A lysine reaches out from a helix, its charged tip standing beside a patch of small hydrophobic residues. That helix is part of our target, a bacterial SUI1 domain-containing protein, and the binder facing it is a nanobody of 119 residues.

Target sequence: MKRSSTGGLVYSTESGRMCPVCRQALAQCQCKSSAPAPAGDGVARVSRETKGRGGKSVTLVRGLALDPVALGVLGKQLRTACGSGGTVKDGVIEVQGDHCDRIIDTLTKSGHRAKRAGG

Starting nanobody: QVQLQESGGGLVQAGGSLRLSCAASGSIVIILFMGWYRQAPGKLRELVAAILNLGVSAYADSVKGRFTISRDNAKNTVYLQMNSLKAEDTAVYYCNALIRLEEGTRYYWGQGTQVTVSS

This is the structural model for those sequences.
Amino acid sequence: MKRSSTGGLVYSTESGRMCPVCRQALAQCQCKSSAPAPAGDGVARVSRETKGRGGKSVTLVRGLALDPVALGVLGKQLRTACGSGGTVKDGVIEVQGDHCDRIIDTLTKSGHRAKRAGG
Amino acid sequence: QVQLQESGGGLVQAGGSLRLSCAASGSIVIILFMGWYRQAPGKLRELVAAILNLGVSAYADSVKGRFTISRDNAKNTVYLQMNSLKAEDTAVYYCNALIRLEEGTRYYWGQGTQVTVSS
């Protein structure tokens, strides 16, 4: 019996490996010409959090509909603009320190839509 | 309708130089990201260089020091200056851009330009 609607593969001549962005078979991937950005409305949501019991602030950027390459480059730009360390993990840009306003300004000047979350 | 037009590819001797250009045209609100990827026969497409709207750039380790990416925002054009070319740089080079339209943000790819490094 052939199944086409489940995550489990019983047997299929067309479903080897799938593209993680468009979820088509790699031979049929259409990411070349006009793939949409990953899910979300594309508005960056910038928030401050306190990490650990030491109370250190970090600024998080979520909700950008970017692939990992573009997100990594943008993360570098934001860390440089703030003069701070940080990382990019799981679609979230983290910048050490309390930089919400500067990050929103930098994102807006670079053409992204951005807003402060939680406030 | 958005189109990316690559130019500047061709045949060059090892040690030589080429300059690739990619111009974006159409109904563009803003270009958030532009970059170059390449694909050699039998290999996956890989990042070569990328540049954000505010000028932060990133390079693959294999091309650092030899390739330089730049962009002219007034012309919606990105350039890749390729110096000290090696046989392993032979590939189809694709322009890639993340572009905000009024209806949403999408990735666009050019059709590719062949770079062949002899010897």
């Amino acid at each position: 019996m052939k199944r086409s609607s489940t995550g489990g593969l019983v047997y299929s001549t067309e479903s080897g490996r799938m593209c993680p962005v468009c979820r088509q078979a790699l031979a049929q991937c259409q990411c070349k010409s006009s793939a949409p950005a990953p899910a979300g409305d594309g508005v960056a949501r910038v928030s401050r959090e306190t990490k650990g019991r030491g109370g250190k602030s970090v600024t998080l950027v979520r909700g950008l509909a970017l692939d990992p390459v573009a997100l990594g480059v943008l993360g570098k730009q934001l860390r440089t603009a703030c003069g701070s360390g940080g990382t990019v993990k799981d679609g979230v840009i983290e910048v050490q320190g309390d930089h919400c306003d500067r990050i929103i300004d930098t994102l807006t000047k670079s053409g992204h839509r951005a807003k402060r979350a939680g406030g | 309708q958005v189109q990316l037009q690559e130019s500047g590819g061709g045949l060059v001797q090892a040690g030589g130089s080429l300059r690739l250009s990619c111009a974006a045209s159409g109904s563009i609100v803003i270009i958030l990201f532009m970059g170059w990827y390449r694909q050699a026969p039998g290999k996956l497409r890989e990042l070569v260089a990328a540049i954000l709207n505010l000028g932060v750039s990133a390079y693959a380790d294999s091309v650092k020091g030899r390739f330089t990416i730049s962009r002219d925002n007034a012309k919606n054009t990105v350039y890749l200056q390729m110096n000290s070319l090696k046989a392993e740089d032979t590939a189809v080079y694709y322009c890639n851009a993340l572009i905000r339209l009024e209806e949403g943000t999408r990735y666009y790819w050019g059709q590719g330009t062949q770079v062949t490094v002899s010897s």

Nothing here is measured: every structure and every effect on binding is a computed prediction. Residues are numbered sequentially along each chain, not by an antibody scheme. Each round mutates the nanobody, building on the best design so far.

## Round 1: F33Y

Phe33, in CDR1, rests against target Val69 and Ala70. Suppose we drop F33Y from the panel. Would we miss a better binder?

Prediction: No, it binds about the same.

The pose shifts, and Tyr33 keeps only Ala70. The added hydroxyl seems tolerated but finds no partner. Phe33 stays.

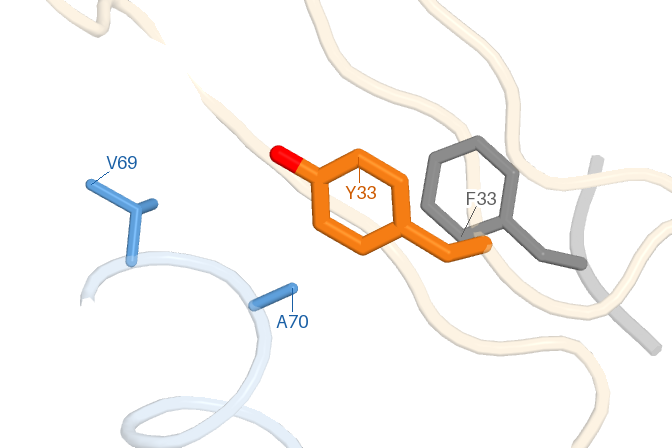
F33Y near target Val69 and Ala70, with the old side chain gray, the new one orange and target residues blue. Here and below, any dashes link polar atoms that lie close in one sampled model; the description keeps to bonds found in a majority of the models.

## Round 2: A58D

Ala58, in CDR2, grazes target Val73. If A58D were the only difference, would binding remain the same?

Prediction: Yes, it would be about the same.

Asp58 brushes target Val73 and Lys76 without forming a salt bridge, and binder Phe33 loses target Val69. The charges may be too loosely paired to count. Ala58 stays.

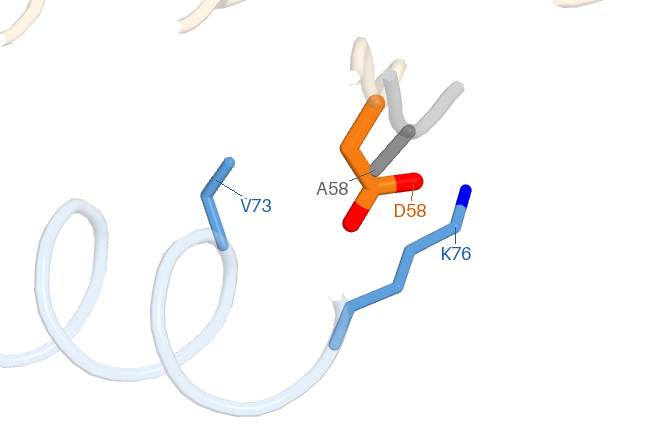
A58D near target Val73 and Lys76.

## Round 3: L52I+T105I+Y108R

Leu52, in CDR2, nestles against target Val73, Leu74 and Gln77. In CDR3, Thr105 skims target Pro36 and Ala37, and Tyr108 lies on Ser34. Where should L52I+T105I+Y108R rank against the best design so far?

Prediction: Below it.

No reliable pose emerges. Isoleucine branches closer to the backbone and might fit the helix poorly, but we cannot single out one mutation. None is kept.

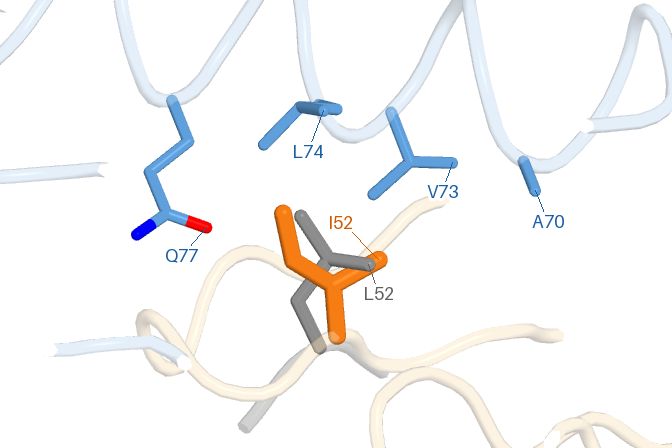
L52I, laid onto the earlier design's pose, with target Ala70, Val73, Leu74 and Gln77.

## Round 4: R106K

Arg106, in CDR3, lightly touches target Ser34, Ala35 and Pro36. Does R106K help or hurt?

Prediction: Neither.

Lys106 has no lasting contact. As the pose moves, binder Tyr107 gains target Leu66, while contacts with target Val69 and Lys76 are lost. Arginine probably contributes little here, though it stays.

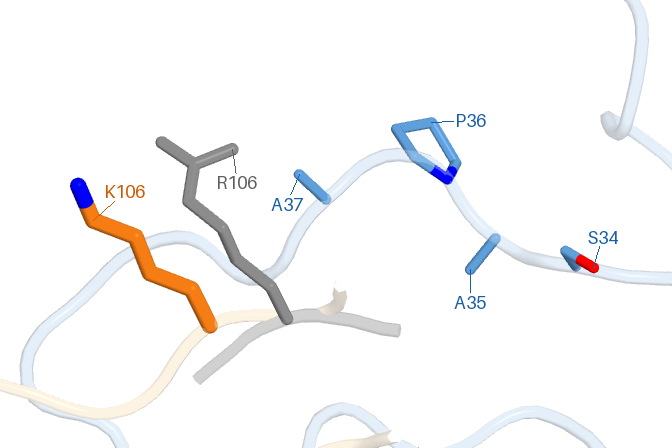
R106K beside target Ser34 through Ala37.

## Round 5: I30T+V56H

Ile30, in CDR1, just reaches target Ser110 and Gly111. Val56, in CDR2, leans on target Lys76 and Gln77. Does I30T+V56H make the nanobody bind better?

Prediction: No, binding stays about the same.

Thr30 holds no contact, His56 keeps only Gln77, and binder Ser57 loses its backbone hydrogen bond to Lys76. These contacts may be minor, or the mutations may offset each other. Neither is kept.

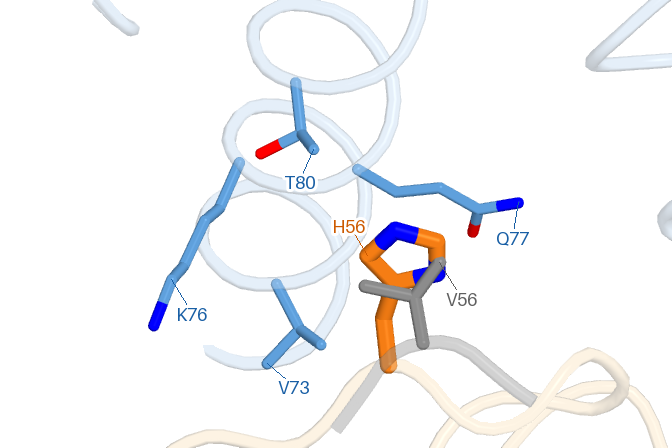
V56H with target Val73, Lys76, Gln77 and Thr80.

## Round 6: V56F

Val56 still sits against target Lys76 and Gln77. Would leaving V56F off the panel cost us a better binder?

Prediction: Yes, it binds better.

Phe56 spans target Val73, Lys76, Gln77 and Thr80. A broad nonpolar ring can cover successive helical turns, including the hydrocarbon stems of polar side chains, which likely explains the gain. In the shifted pose, binder Trp109 picks up target Cys31, while Phe33 loses target Val69 and Ser57 its bond to Lys76. V56F is carried forward.

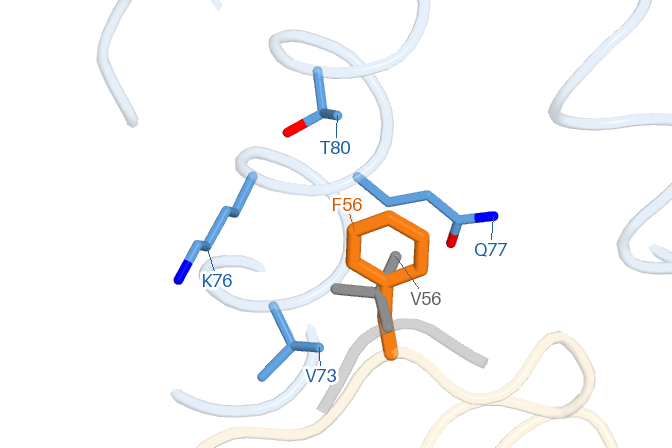
V56F with target Val73, Lys76, Gln77 and Thr80.

## Round 7: L32S

Leu32, in CDR1, covers target Gly111 and His112. With L32S as the only change, would binding hold level?

Prediction: No, it would decrease.

The complex no longer settles into a dependable pose. Glycine leaves the backbone exposed for close packing, and small, polar serine probably cannot cover it as leucine does. Leu32 stays.

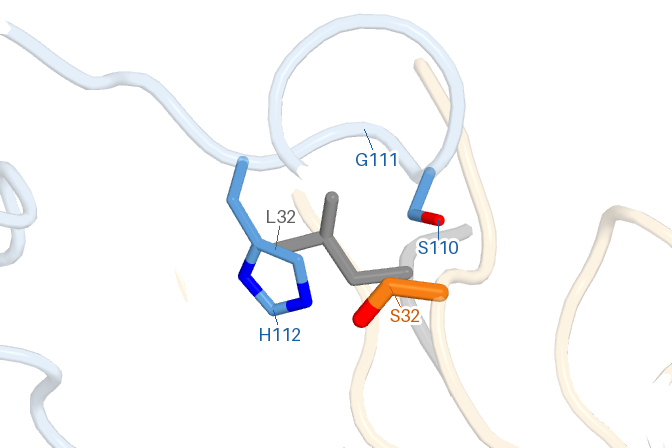
L32S near target Ser110, Gly111 and His112.

## Round 8: Y107F

Tyr107, in CDR3, hydrogen-bonds to the backbone of target Asp67 and pairs its own backbone with that of target Ala35. How should Y107F rank against the best design so far?

Prediction: Below it.

Phe107 lies against Asp67, but both bonds vanish, the pose moves, and binder Trp109 loses target Cys31 and Lys32. The missing hydroxyl probably anchors the loop at Asp67. Tyr107 stays.

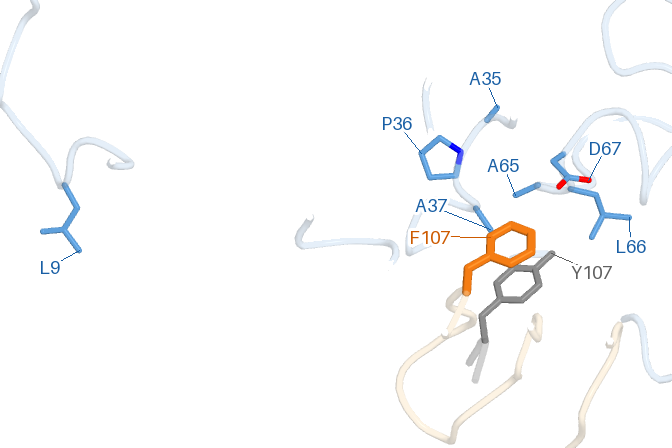
Y107F with target residues including Ala35, Leu66 and Asp67.

## Round 9: R106M

In the current design, Arg106 hydrogen-bonds to target Ser34 and rests on Ala35 and Pro36. Is R106M a help or a hindrance?

Prediction: Neither.

Met106 makes no stable contact, and the shifted binder also lets go of target Cys31, Ser34 and Ala35. Losing all this without a clear cost suggests that this stretch of target adds little. Arg106 stays.

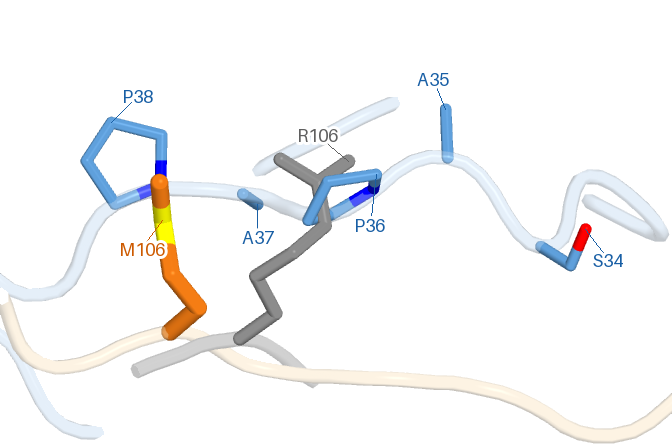
R106M beside target Ser34 through Pro38.

## Round 10: T105P

Thr105, in CDR3, now makes a backbone-to-backbone hydrogen bond with target Ala37. Does T105P improve binding?

Prediction: No, it stays about the same.

Proline has no amide hydrogen to donate, and Pro105 keeps no contact. The pose shifts and again gives up target Cys31, Ser34 and Ala35. Since the Ala35 bond looks dispensable, Asp67 is the likelier key to round 8. Thr105 stays.

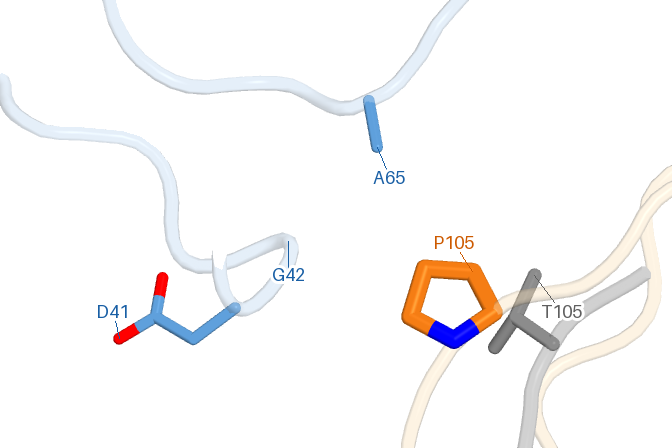
T105P with target Asp41, Gly42 and Ala65.

## Round 11: L32A

We return to Leu32, lying over target Gly111 and His112. If we skip L32A, do we miss a better binder?

Prediction: No, binding declines.

Again there is no trustworthy pose. Nonpolar alanine fares worse just as polar serine does, so leucine's bulk and reach are probably what matter. Leu32 stays.

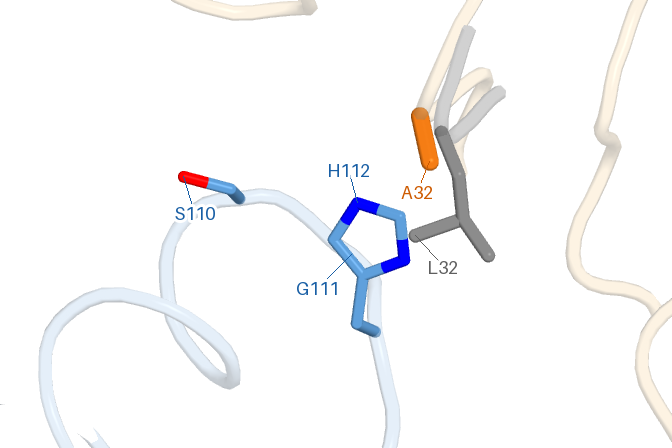
L32A near target Ser110, Gly111 and His112.

## Round 12: A58D+T105I

Ala58 now rests on target Val73, and Thr105 has its backbone bond to target Ala37. Would A58D+T105I leave binding unchanged?

Prediction: No, it would increase.

Asp58 lies against target Lys76 and forms a salt bridge with it. Ile105 keeps the backbone bond and adds packing on Ala37, while binder Trp109 loses target Lys32. A58D alone changes little in round 2, so the gain may come from Ile105, from Phe56 now helping the charges meet, or from both. The pair is carried forward.

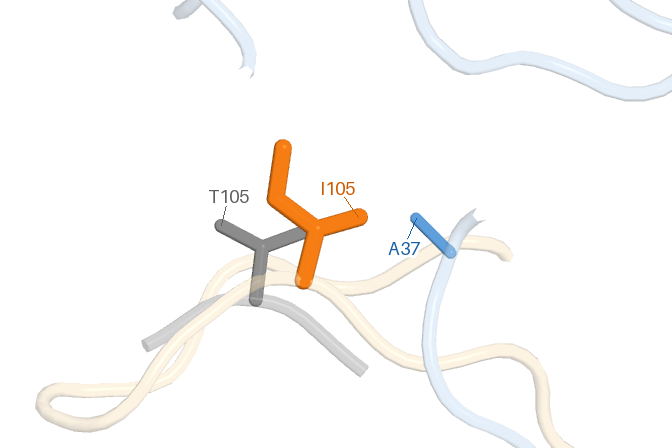
T105I beside target Ala37.

## Round 13: Y108L

Tyr108, in CDR3, lies against target Ser34. Does Y108L rank above, below or level with the best design so far?

Prediction: Above it.

Leu108 has no persistent contact. The pose shifts: binder Ile105 and Arg106 release target Ala37 and Ala35, and framework Arg45 gains a backbone hydrogen bond to target Gln24. These contacts do not readily explain the gain. Y108L is carried forward.

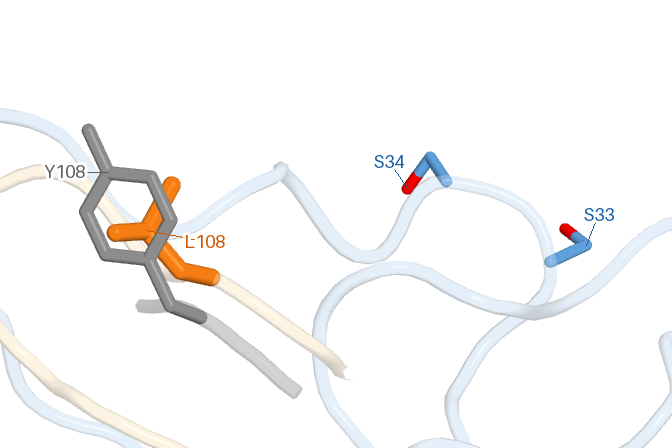
Y108L near target Ser33 and Ser34.

## Round 14: N53Q+F56W+D58N

In CDR2, Asn53 touches target Ser110 and hydrogen-bonds to its backbone. Phe56 covers target Val73, Lys76 and Gln77, and Asp58 touches Val73 and forms the salt bridge with Lys76. Does N53Q+F56W+D58N help or hurt?

Prediction: It hurts badly.

No reliable pose is found. Glutamine may overreach, tryptophan may crowd the helix, and asparagine lacks the charge for a salt bridge, but their effects cannot be separated. None is kept.

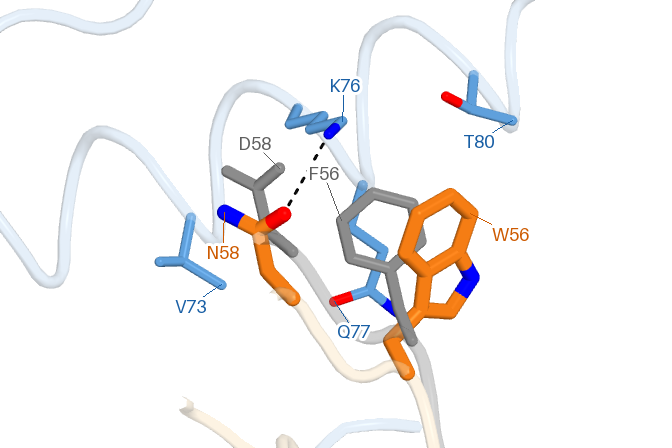
F56W and D58N with target Val73, Lys76, Gln77 and Thr80.

## Round 15: A50L+F56H+R100H

In CDR2, Ala50 meets target Val73, and Phe56 covers Val73, Lys76 and Gln77. Arg100, in CDR3, bonds to the backbone of target Gly111 and lies against Arg113, despite their like charges. Does A50L+F56H+R100H strengthen binding?

Prediction: No, it binds far worse.

The pose becomes uncertain. Leucine may not fit where alanine does, and the histidines may lack phenylalanine's nonpolar face and arginine's reach. Any of these could be responsible, and none is kept.

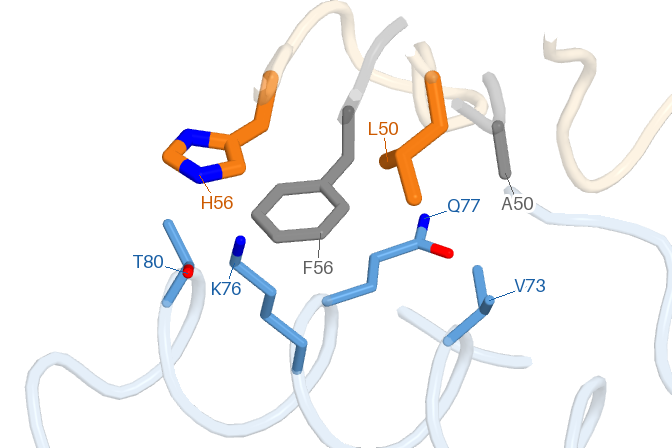
F56H and A50L with target Val73, Lys76, Gln77 and Thr80.

## Round 16: I31P+S57T+L108Y

Ile31 in CDR1, Ser57 in CDR2 and Leu108 in CDR3 have no consistent contact with the target. Would dropping I31P+S57T+L108Y mean missing a better binder?

Prediction: Yes, it binds better.

The new residues make no regular contact either. The pose shifts, and binder Arg45 and Asn53 lose their hydrogen bonds to target Gln24 and Ser110, so contacts offer no explanation. Proline or threonine might stiffen a loop, but that is conjecture. All three are carried forward, restoring Tyr108.

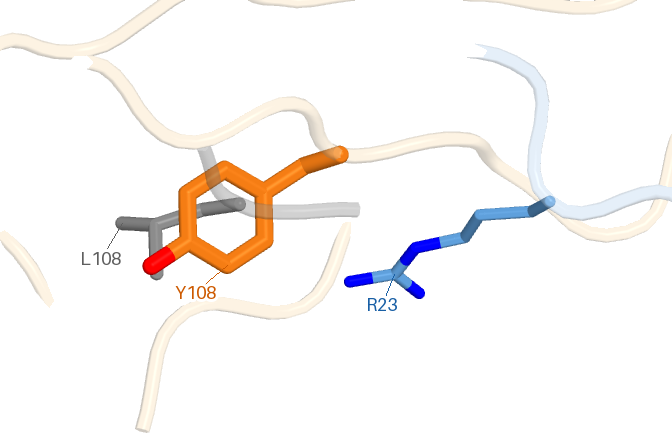
L108Y near target Arg23.

## Round 17: L98F+R100Y

In CDR3, Leu98 grazes target Leu66, Asp67 and Ala70, and Arg100 now bonds to the backbone of target Gly42. Would binding remain the same with L98F+R100Y?

Prediction: No, it would fall sharply.

Phe98 presses on Leu66 and Ala70, and Tyr100 on target His112. In the shifted pose, binder Asn53 regains its bond to target Ser110 and Ile105 reaches Leu66. But the Gly42 bond goes, binder Leu32 loses His112, and Tyr107 loses side-chain bonding and packing with Asp67. The rings plausibly displace more valuable contacts than they make. Neither is kept.

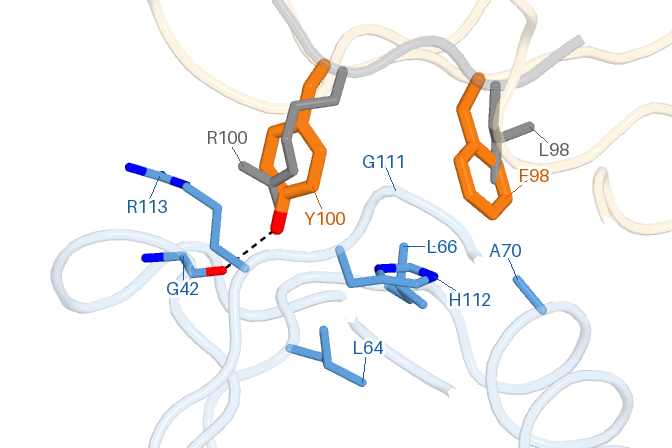
R100Y and L98F with target residues including Gly42, Leu66, Ala70 and His112.

## What the predictions favor

The best design overall comes from round 16. It carries I31P+V56F+S57T+A58D+T105I, has a confidently modelled interface, and is predicted to bind far better than the start.

Final nanobody: QVQLQESGGGLVQAGGSLRLSCAASGSIVIPLFMGWYRQAPGKLRELVAAILNLGFTDYADSVKGRFTISRDNAKNTVYLQMNSLKAEDTAVYYCNALIRLEEGIRYYWGQGTQVTVSS

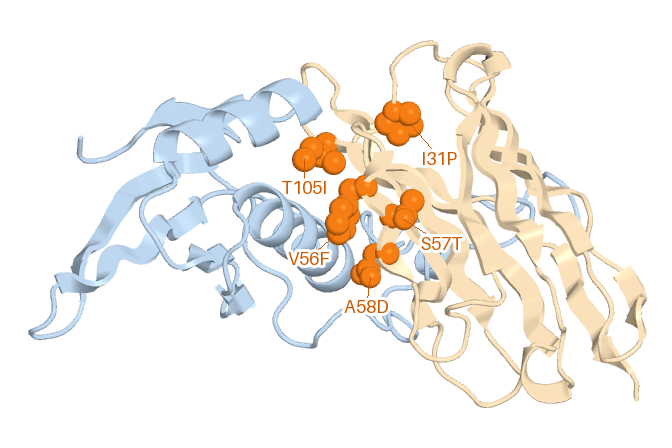
The final complex, with the target pale blue, the binder pale orange and side chains that differ from the start as orange spheres.

The predictions favor nonpolar cover for the target's helical face from Val69 to Thr80. Phenylalanine at binder position 56 has the clearest support, with Phe33, Ala50 and Leu52 packing nearby and framework Tyr37 and Leu47 on target Val69. Binder Asp58 adds a negative charge opposite target Lys76, though its benefit is never isolated.

On either side, the models favor leucine's bulk at binder position 32, over target Gly111 and His112, and tyrosine's hydroxyl at 107, facing target Asp67. Binder position 106 is tolerant, and the preference at 108 remains unsettled.

The predictions argue against shrinking the binder's Leu32, removing the hydroxyl of its Tyr107, or placing rings at both 98 and 100. They also counsel caution with combinations that replace Phe56 along with its CDR2 neighbors, which in these models lose their defined pose against the helix.